The target is a DUF4142 domain-containing protein from Agriterribacter, and the sequence here may be just one domain of it. The site is mostly helical, with some loop residues, and the starting design is a 63-residue minibinder with two helices.

Target sequence: MESKLSILITIVIAFTSCNNNPGKDIAEKADSANTANYDDNLKQDAAPVDKKSADFLVNAVSGGMTEMQLAKLAKEKAISRNVKDYADMIVNDHGVLNDQLQAISSGLHVVLKPPPNEEMQTKLQLLNKHKAKDFDKDFLDMMVKGHEKTIQLFEHASKDVNNAEVKTLIDNALPQLNKHLDSARVLKKMYK

Starting binder: MLSKEQKEMEIKDLKEAIKKFEKVYEKFIEAIKKGSSTRKIKVLFYSLLNIGYQIAFILSLLL

Co-folded model of the target and the binder:
Amino acid sequence: MESKLSILITIVIAFTSCNNNPGKDIAEKADSANTANYDDNLKQDAAPVDKKSADFLVNAVSGGMTEMQLAKLAKEKAISRNVKDYADMIVNDHGVLNDQLQAISSGLHVVLKPPPNEEMQTKLQLLNKHKAKDFDKDFLDMMVKGHEKTIQLFEHASKDVNNAEVKTLIDNALPQLNKHLDSARVLKKMYK
Amino acid sequence: MLSKEQKEMEIKDLKEAIKKFEKVYEKFIEAIKKGSSTRKIKVLFYSLLNIGYQIAFILSLLL
Repeated sequence: MESKLSILITIVIAFTSCNNNPGKDIAEKADSANTANYDDNLKQDAAPVDKKSADFLVNAVSGGMTEMQLAKLAKEKAISRNVKDYADMIVNDHGVLNDQLQAISSGLHVVLKPPPNEEMQTKLQLLNKHKAKDFDKDFLDMMVKGHEKTIQLFEHASKDVNNAEVKTLIDNALPQLNKHLDSARVLKKMYK
Repeated sequence: MLSKEQKEMEIKDLKEAIKKFEKVYEKFIEAIKKGSSTRKIKVLFYSLLNIGYQIAFILSLLL
């Protein structure tokens, strides 16, 4: 377990790090290992995914992770039971959708990125600062705006992407995303 | 800052992600040893990278 975790940490650090230190000798040995793995029984295929499909997958996962983290906070801190139940639905449904997006991305050799930490942290900080009544209202406002943005992303990508598997995922997800938006709008009206 | 309950939830998610990583890692090693197709090996490699980003994300929440 420790060696597998150490390998994981090393891979993630190397992937996400902007290293200005001269570790060139180590990087060259890693590149040689990757080249050996590439040559070992590797059959060259053209990259299977268009740029629009890849950009969609990265953006969709990032947005979904942000909304999932906001909803996790709301499960704990929301005052209204209906808002807590809505948040629970968001966590579960976006968890499934993100798993589907990750599976397609892996099959298409798309590298996913962590969400923008700063934007998500700003939204979490805003929600954490609010007192009880303001929390529910601001969370629902974030859910409405976030789902409007996500639906627009999915609708545009449905027309723009050239990959049939990605298009099918988008078309299957849109009814659920619209249900999430409609539910958030109904709950938000209780706070006008 | 995460509450105690939020930290427990993220630790649970972290354990699940590490478990997924271990399963995919074993499949990746087995595929290499078997001489599986390049396509299968690449899918497993990208799965490890994408689970790895998930683990890194959860770790960043716990810092």

All structures and outcomes here are computed, not measured, with each edit judged by how the predicted interface rates. Every candidate is built on, and compared with, the parent sequence, meaning the best design so far.

## Positions 25 and 43

What does p.Tyr25Gln + p.Val43Ile do to the binder? The candidate ranks level with the parent sequence, which stays. Binder Tyr25 lies against target Lys4, whereas glutamine only grazes target Ile7. Isoleucine at 43 rests on target Gly107 just as valine does, so its extra carbon appears to add little.

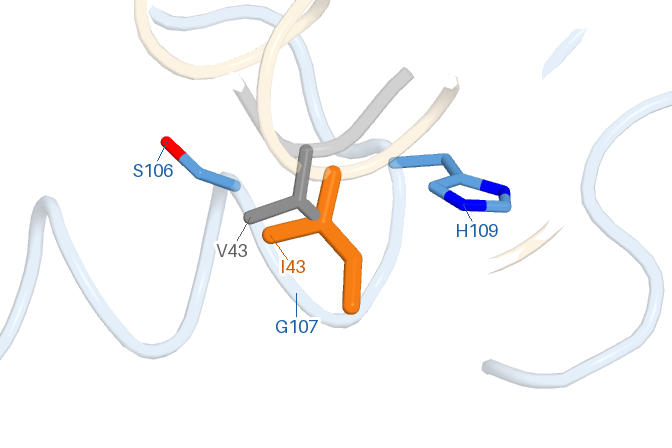
Binder edit p.Val43Ile near target Ser106, Gly107 and His109, with the old side chain gray, the new one orange and target residues blue. These views use one predicted model apiece and draw its polar contacts as dashes; the description keeps to bonds found in a majority of the models.

## Position 50

How does p.Asn50Gln, one carbon longer, fare? It is expected to reduce affinity and is dropped. Binder Asn50, in the second helix, hydrogen-bonds to target Ser106 and to the backbone of target Val110 and Leu112. With glutamine, the binder cannot be placed reliably. Backbone partners have little freedom to move, so the amide's reach probably matters.

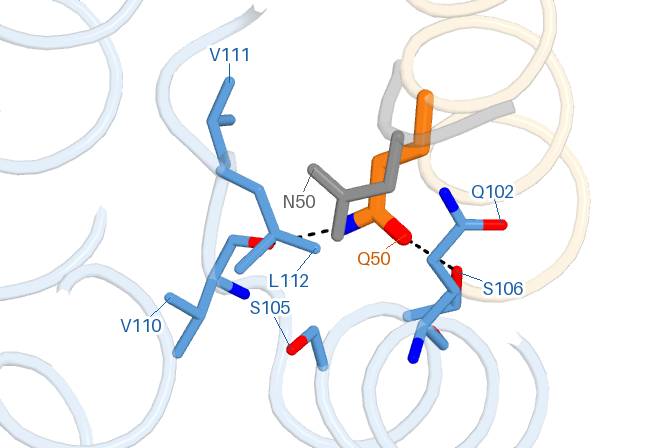
Binder edit p.Asn50Gln with target Ser106, Val110, Val111 and Leu112.

## Position 32

Does p.Ile32Ala make a difference? It scores about the same, and the parent sequence is unchanged. Neither side chain at this first-helix position keeps steady contact with the target, which may explain the tolerance.

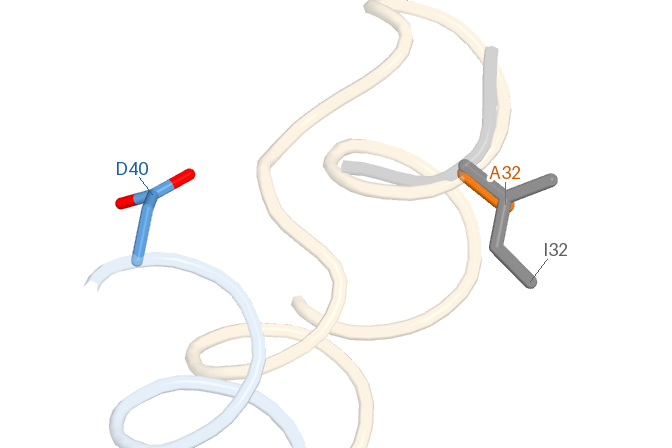
Binder edit p.Ile32Ala with target Asp40.

## Positions 6 and 49

What follows from p.Gln6Met + p.Leu49Tyr? The pair is expected to hurt and is set aside. In the parent sequence, binder Gln6 lies against target Glu76, while binder Leu49 brushes target Ile11 and Val111. The candidate has no dependable binding arrangement, so contacts cannot show which edit is responsible.

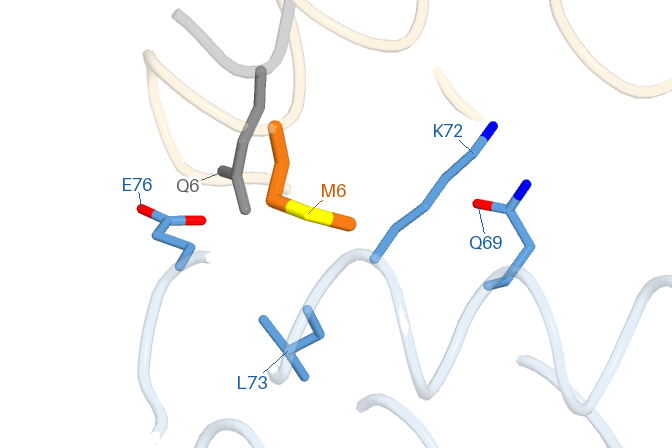
Binder edit p.Gln6Met with target Gln69, Lys72, Leu73 and Glu76.

## Positions 21 and 47

Where does p.Phe21Leu + p.Ser47Gly rank? It ranks higher and becomes the parent sequence. Locally, little changes: binder residue 21 still meets target Leu8, and residue 47 still skims target Ser106. Elsewhere, binder Tyr46, Leu49 and Ser60 gain contacts with target Asn37, Phe15 and Pro22, respectively. Smaller side chains may let the helices settle differently, but neither edit can be credited alone.

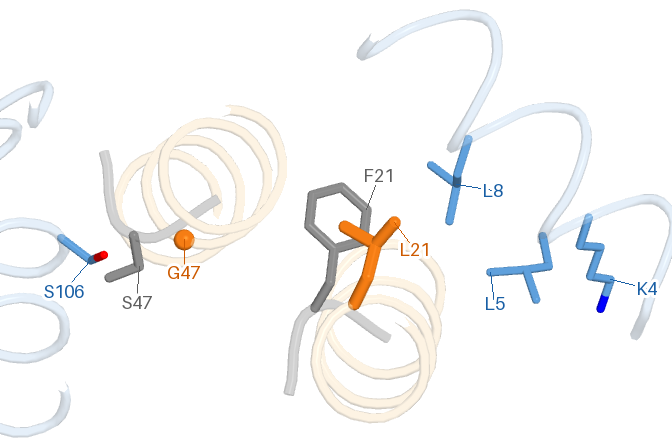
Binder edits p.Phe21Leu + p.Ser47Gly with target Lys4, Leu5, Leu8 and Ser106.

## Positions 21 and 49

What happens with p.Leu21Ala + p.Leu49Tyr? The candidate is predicted to bind far worse and is discarded. Binder Leu21 covers target Leu8, and binder Leu49 fits against target Phe15 and Val111, but after the edits no reliable placement emerges. Alanine may be too small, or tyrosine too bulky. Both candidates carrying Tyr49 lose ground, which casts suspicion on it without isolating it.

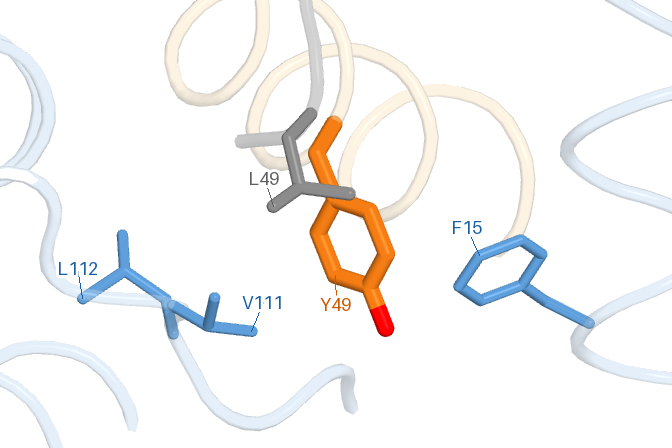
Binder edit p.Leu49Tyr with target Phe15, Val111 and Leu112.

## Position 43

Does p.Val43Thr alter the outlook? It is expected to enhance affinity and is carried forward. Binder Val43 simply rests on target Gly107, whereas threonine forms hydrogen bonds with target His109, one involving backbone. Threonine keeps valine's branched shape but swaps a methyl for a hydroxyl. That polar group, which the earlier isoleucine also lacks, probably suits this target loop.

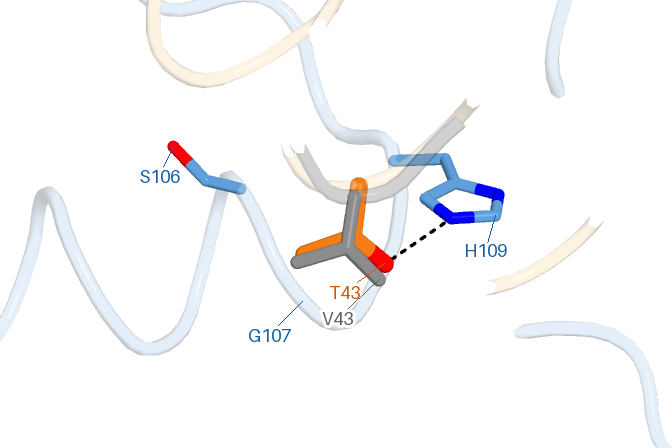
Binder edit p.Val43Thr with target Ser106, Gly107 and His109.

## Position 10

How does p.Glu10Ile compare? It scores below the parent sequence and is not kept. Binder Glu10, in the first helix, forms a salt bridge with target Lys72, while isoleucine finds no steady partner. The hydrogen bond from binder Ser3 to target Glu76 also goes. Binder Gln6 and Asp13 pick up new bonds, apparently too little to compensate.

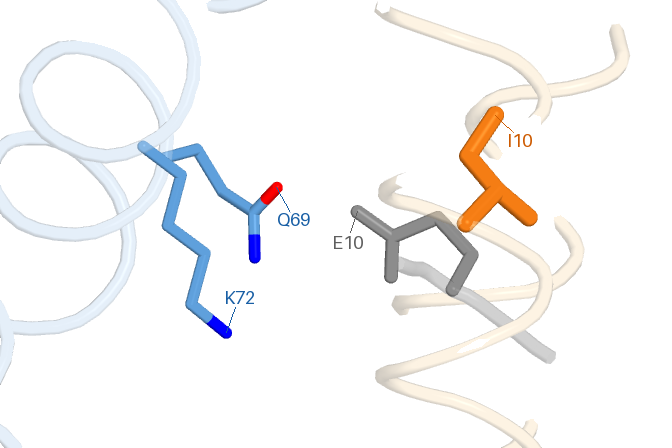
Binder edit p.Glu10Ile with target Gln69 and Lys72.

## Positions 10 and 57

And what of p.Glu10Leu + p.Phe57Leu? This candidate ranks far lower, so the parent sequence stands. Leucine at 10 gives up the salt bridge to target Lys72 and hardly reaches target Gln69. Binder Phe57 spans target Met65, Gln69, Pro115 and Met120; leucine retains only Met65 and Pro115, and the binder shifts. Lost polar pairing and lost packing may both contribute.

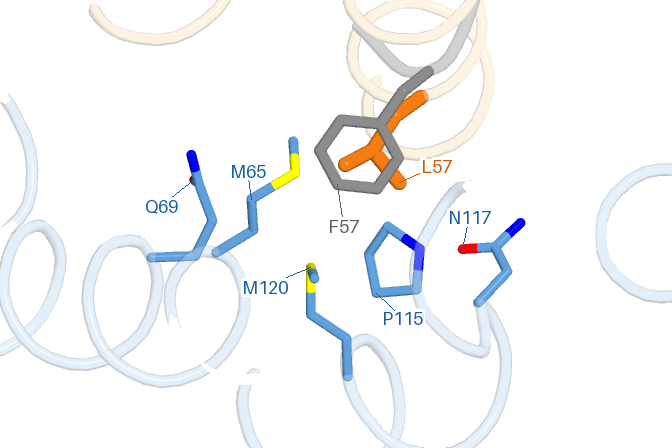
Binder edit p.Phe57Leu with target Met65, Gln69, Pro115 and Met120.

## Positions 22 and 57

What is the effect of p.Glu22His + p.Phe57Ser? The pair is expected to reduce affinity and is left behind. Binder residue 22 has no steady target contact in either form. Serine at 57 replaces the ring's broad packing with glancing contacts to target Met65 and Pro114, and again the binder moves. Losing the ring is the likelier cause, though it is not tested alone.

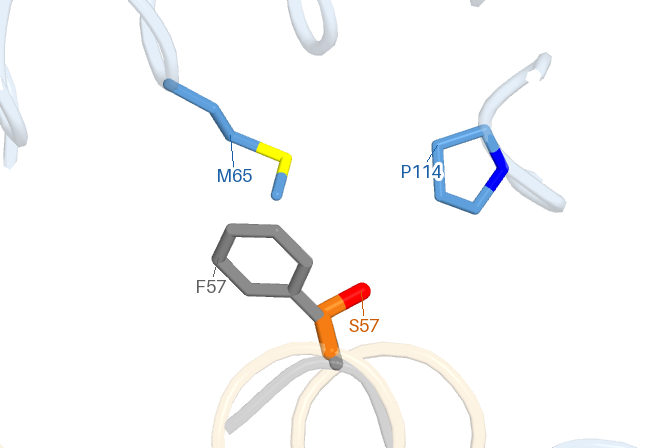
Binder edit p.Phe57Ser with target Met65 and Pro114, the old binder overlaid on the new pose.

## Position 48

Does p.Leu48Lys matter? It is expected to hurt, and binder Leu48 stays. Neither residue touches the target steadily. Binder Leu49 loses target Phe15 and binder Gln54 loses its bond to target Gln102, yet other contacts appear, so the interface offers no clear explanation.

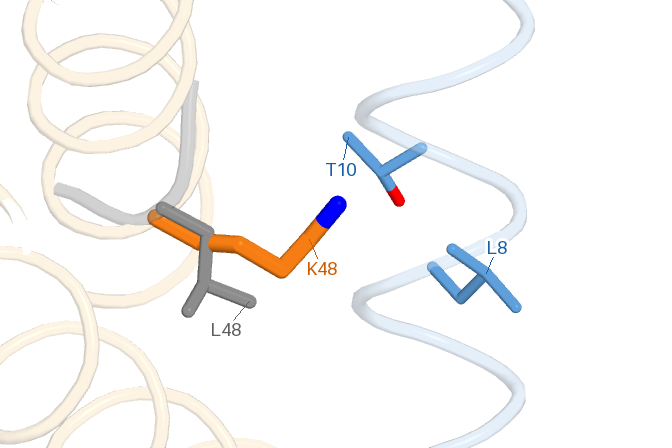
Binder edit p.Leu48Lys with target Leu8 and Thr10.

## Positions 21 and 54

How does p.Leu21Phe + p.Gln54Tyr turn out? It is predicted to bind better and becomes the parent sequence. The restored binder Phe21 meets target Ile7, where leucine met target Leu8. At 54, a hydrogen bond to target Gln102 gives way to packing against target Met65. Aromatic rings often pair well with methionine, a plausible source of the gain, but the edits arrive together.

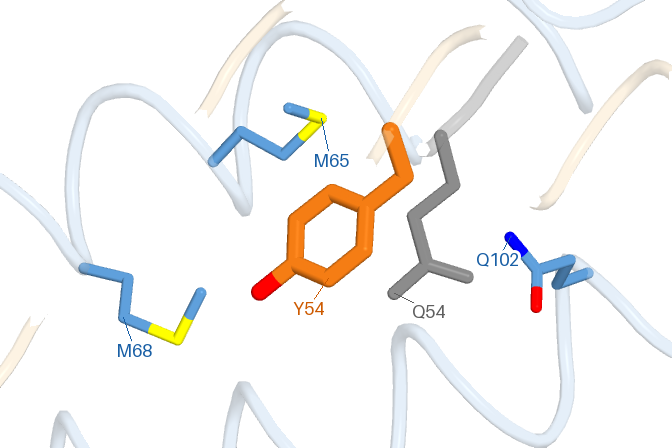
Binder edit p.Gln54Tyr with target Met65, Met68 and Gln102.

## Positions 50 and 53

What comes of p.Asn50Trp + p.Tyr53Asn? The candidate scores far below the parent sequence and is dropped. Binder Asn50 bonds to the backbone of target Val110 and Leu112, and binder Tyr53 leans on target Val111. With both replaced, the prediction finds no trustworthy arrangement. Tryptophan cannot copy the small amide's bonds, echoing the glutamine result, although removing the tyrosine may also count.

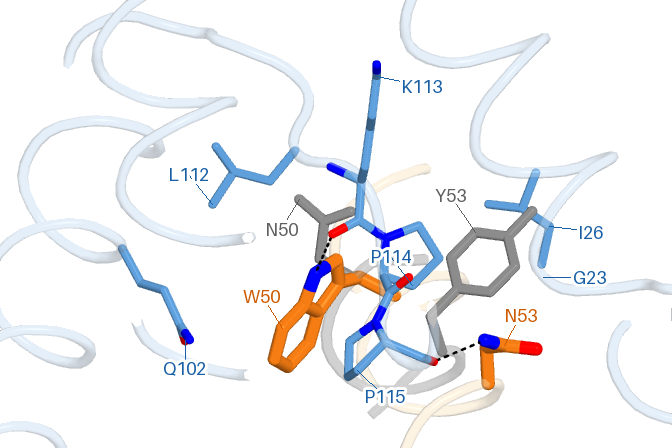
Binder edits p.Asn50Trp + p.Tyr53Asn with target Ile26, Gln102, Leu112 and Pro114.

## Histidine at position 10

Where does p.Glu10His land? It ranks lower, leaving the parent sequence in place. Binder Glu10 here hydrogen-bonds to target Gln69 as well as pairing with target Lys72. Histidine only brushes target Gln69 and Leu124, and binder Ser3 again loses its bond to target Glu76. Polarity alone seems insufficient if the side chain cannot make the bonds.

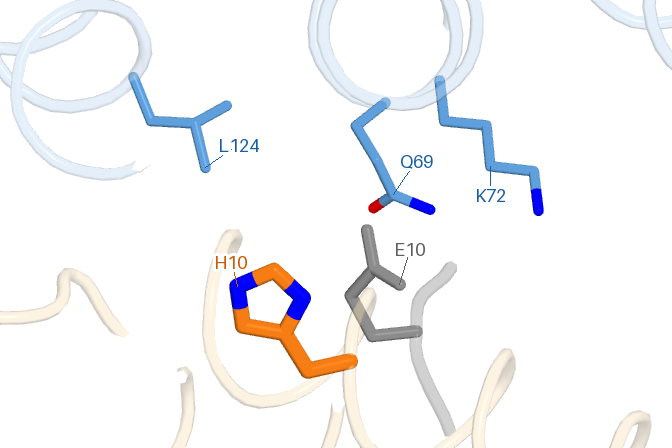
Binder edit p.Glu10His with target Gln69, Lys72 and Leu124.

## Positions 3, 6, 10 and 55

What does p.Ser3Tyr + p.Gln6Trp + p.Glu10Asn + p.Ile55Met bring? The set is expected to help and is adopted as the parent sequence. Binder residue 3 trades its bond to target Glu76 for packing on target Leu73 and Asn128. Binder Gln6 bonds to target Glu76 and the Lys72 backbone; tryptophan spreads across target Gln69, Lys72, Leu73 and Leu124, bonding to Gln69 and, through backbone, to Glu76.

Binder Asn10 gives up the salt bridge but hydrogen-bonds to target Gln69 and Lys72, unlike the earlier replacements. Binder Met55 reaches target Val12, where isoleucine has no steady contact in the parent sequence. More packing with polar bonds preserved may explain the gain, though no single edit can claim it.

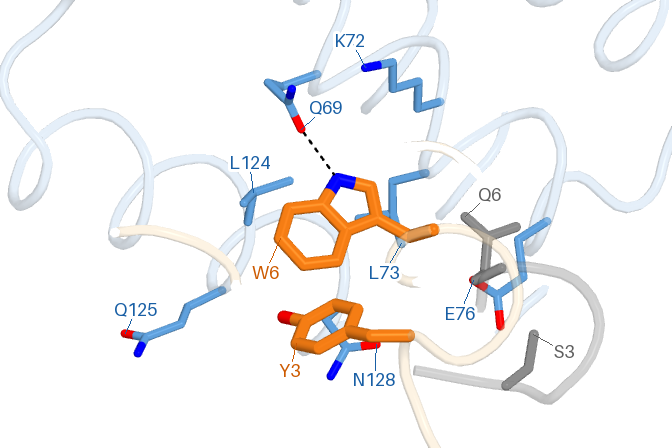
Binder edits p.Ser3Tyr + p.Gln6Trp with target Gln69, Lys72, Leu73, Glu76, Leu124 and Asn128.

## Positions 9, 42, 53 and 59

How does p.Met9Asn + p.Lys42Gln + p.Tyr53Asp + p.Leu59Lys perform? It is predicted to bind far worse and is not kept. Binder residue 9 lets go of target Lys72 and Lys75, and residue 42 loses its salt bridge to target Asp40. Binder Tyr53 covers target Ile26 and Val111, while aspartate merely skims the target loop. Binder residue 59 leaves target Val12. Three packing side chains turn polar and a charge pair vanishes, so the cost may be shared.

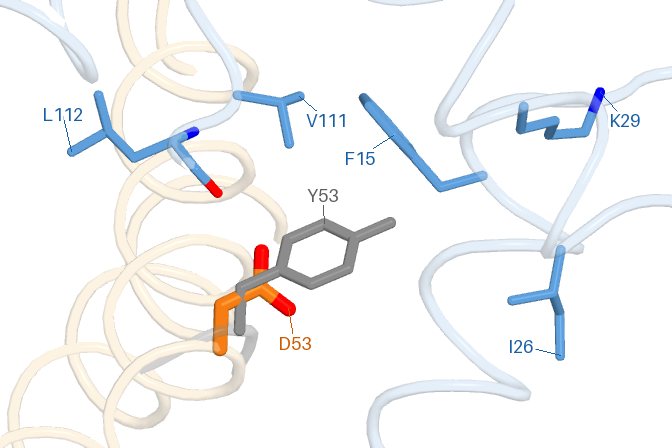
Binder edit p.Tyr53Asp with target Phe15, Ile26, Lys29, Val111 and Leu112.

## What the predictions favor

The best design is the fifteenth candidate, which ranks far above the start and has a confidently predicted interface. It carries p.Ser3Tyr + p.Gln6Trp + p.Glu10Asn + p.Val43Thr + p.Ser47Gly + p.Gln54Tyr + p.Ile55Met.

Final binder: MLYKEWKEMNIKDLKEAIKKFEKVYEKFIEAIKKGSSTRKIKTLFYGLLNIGYYMAFILSLLL

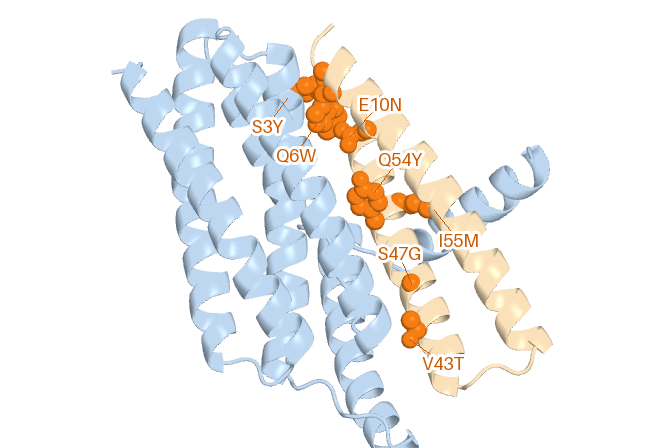
The final complex, with the target pale blue, the binder pale orange and side chains that differ from the start as orange spheres.

The predictions favor well-fitted polar groups at three binder positions: asparagine at 50 for the backbone of target Val110 and Leu112, threonine at 43 for target His109, and glutamate or asparagine at 10 for target Gln69 and Lys72. These preferences have support from single edits, except for Asn10.

On evidence from combined edits, they also favor broad packing. Binder Tyr3 and Trp6 cover the area around target Leu73, and binder Tyr54 and Phe57 the area around target Met65. Hydrophobic side chains at binder 21, 49, 53, 55 and 59 meet target Leu8, Val12, Phe15, Ile26 and Val111.

The changes to avoid are a longer side chain at binder 50, isoleucine or histidine at 10, and lysine at 48. With less certainty, the predictions also disfavor shrinking binder Phe57, putting tyrosine at 49, and making the packing positions small or charged.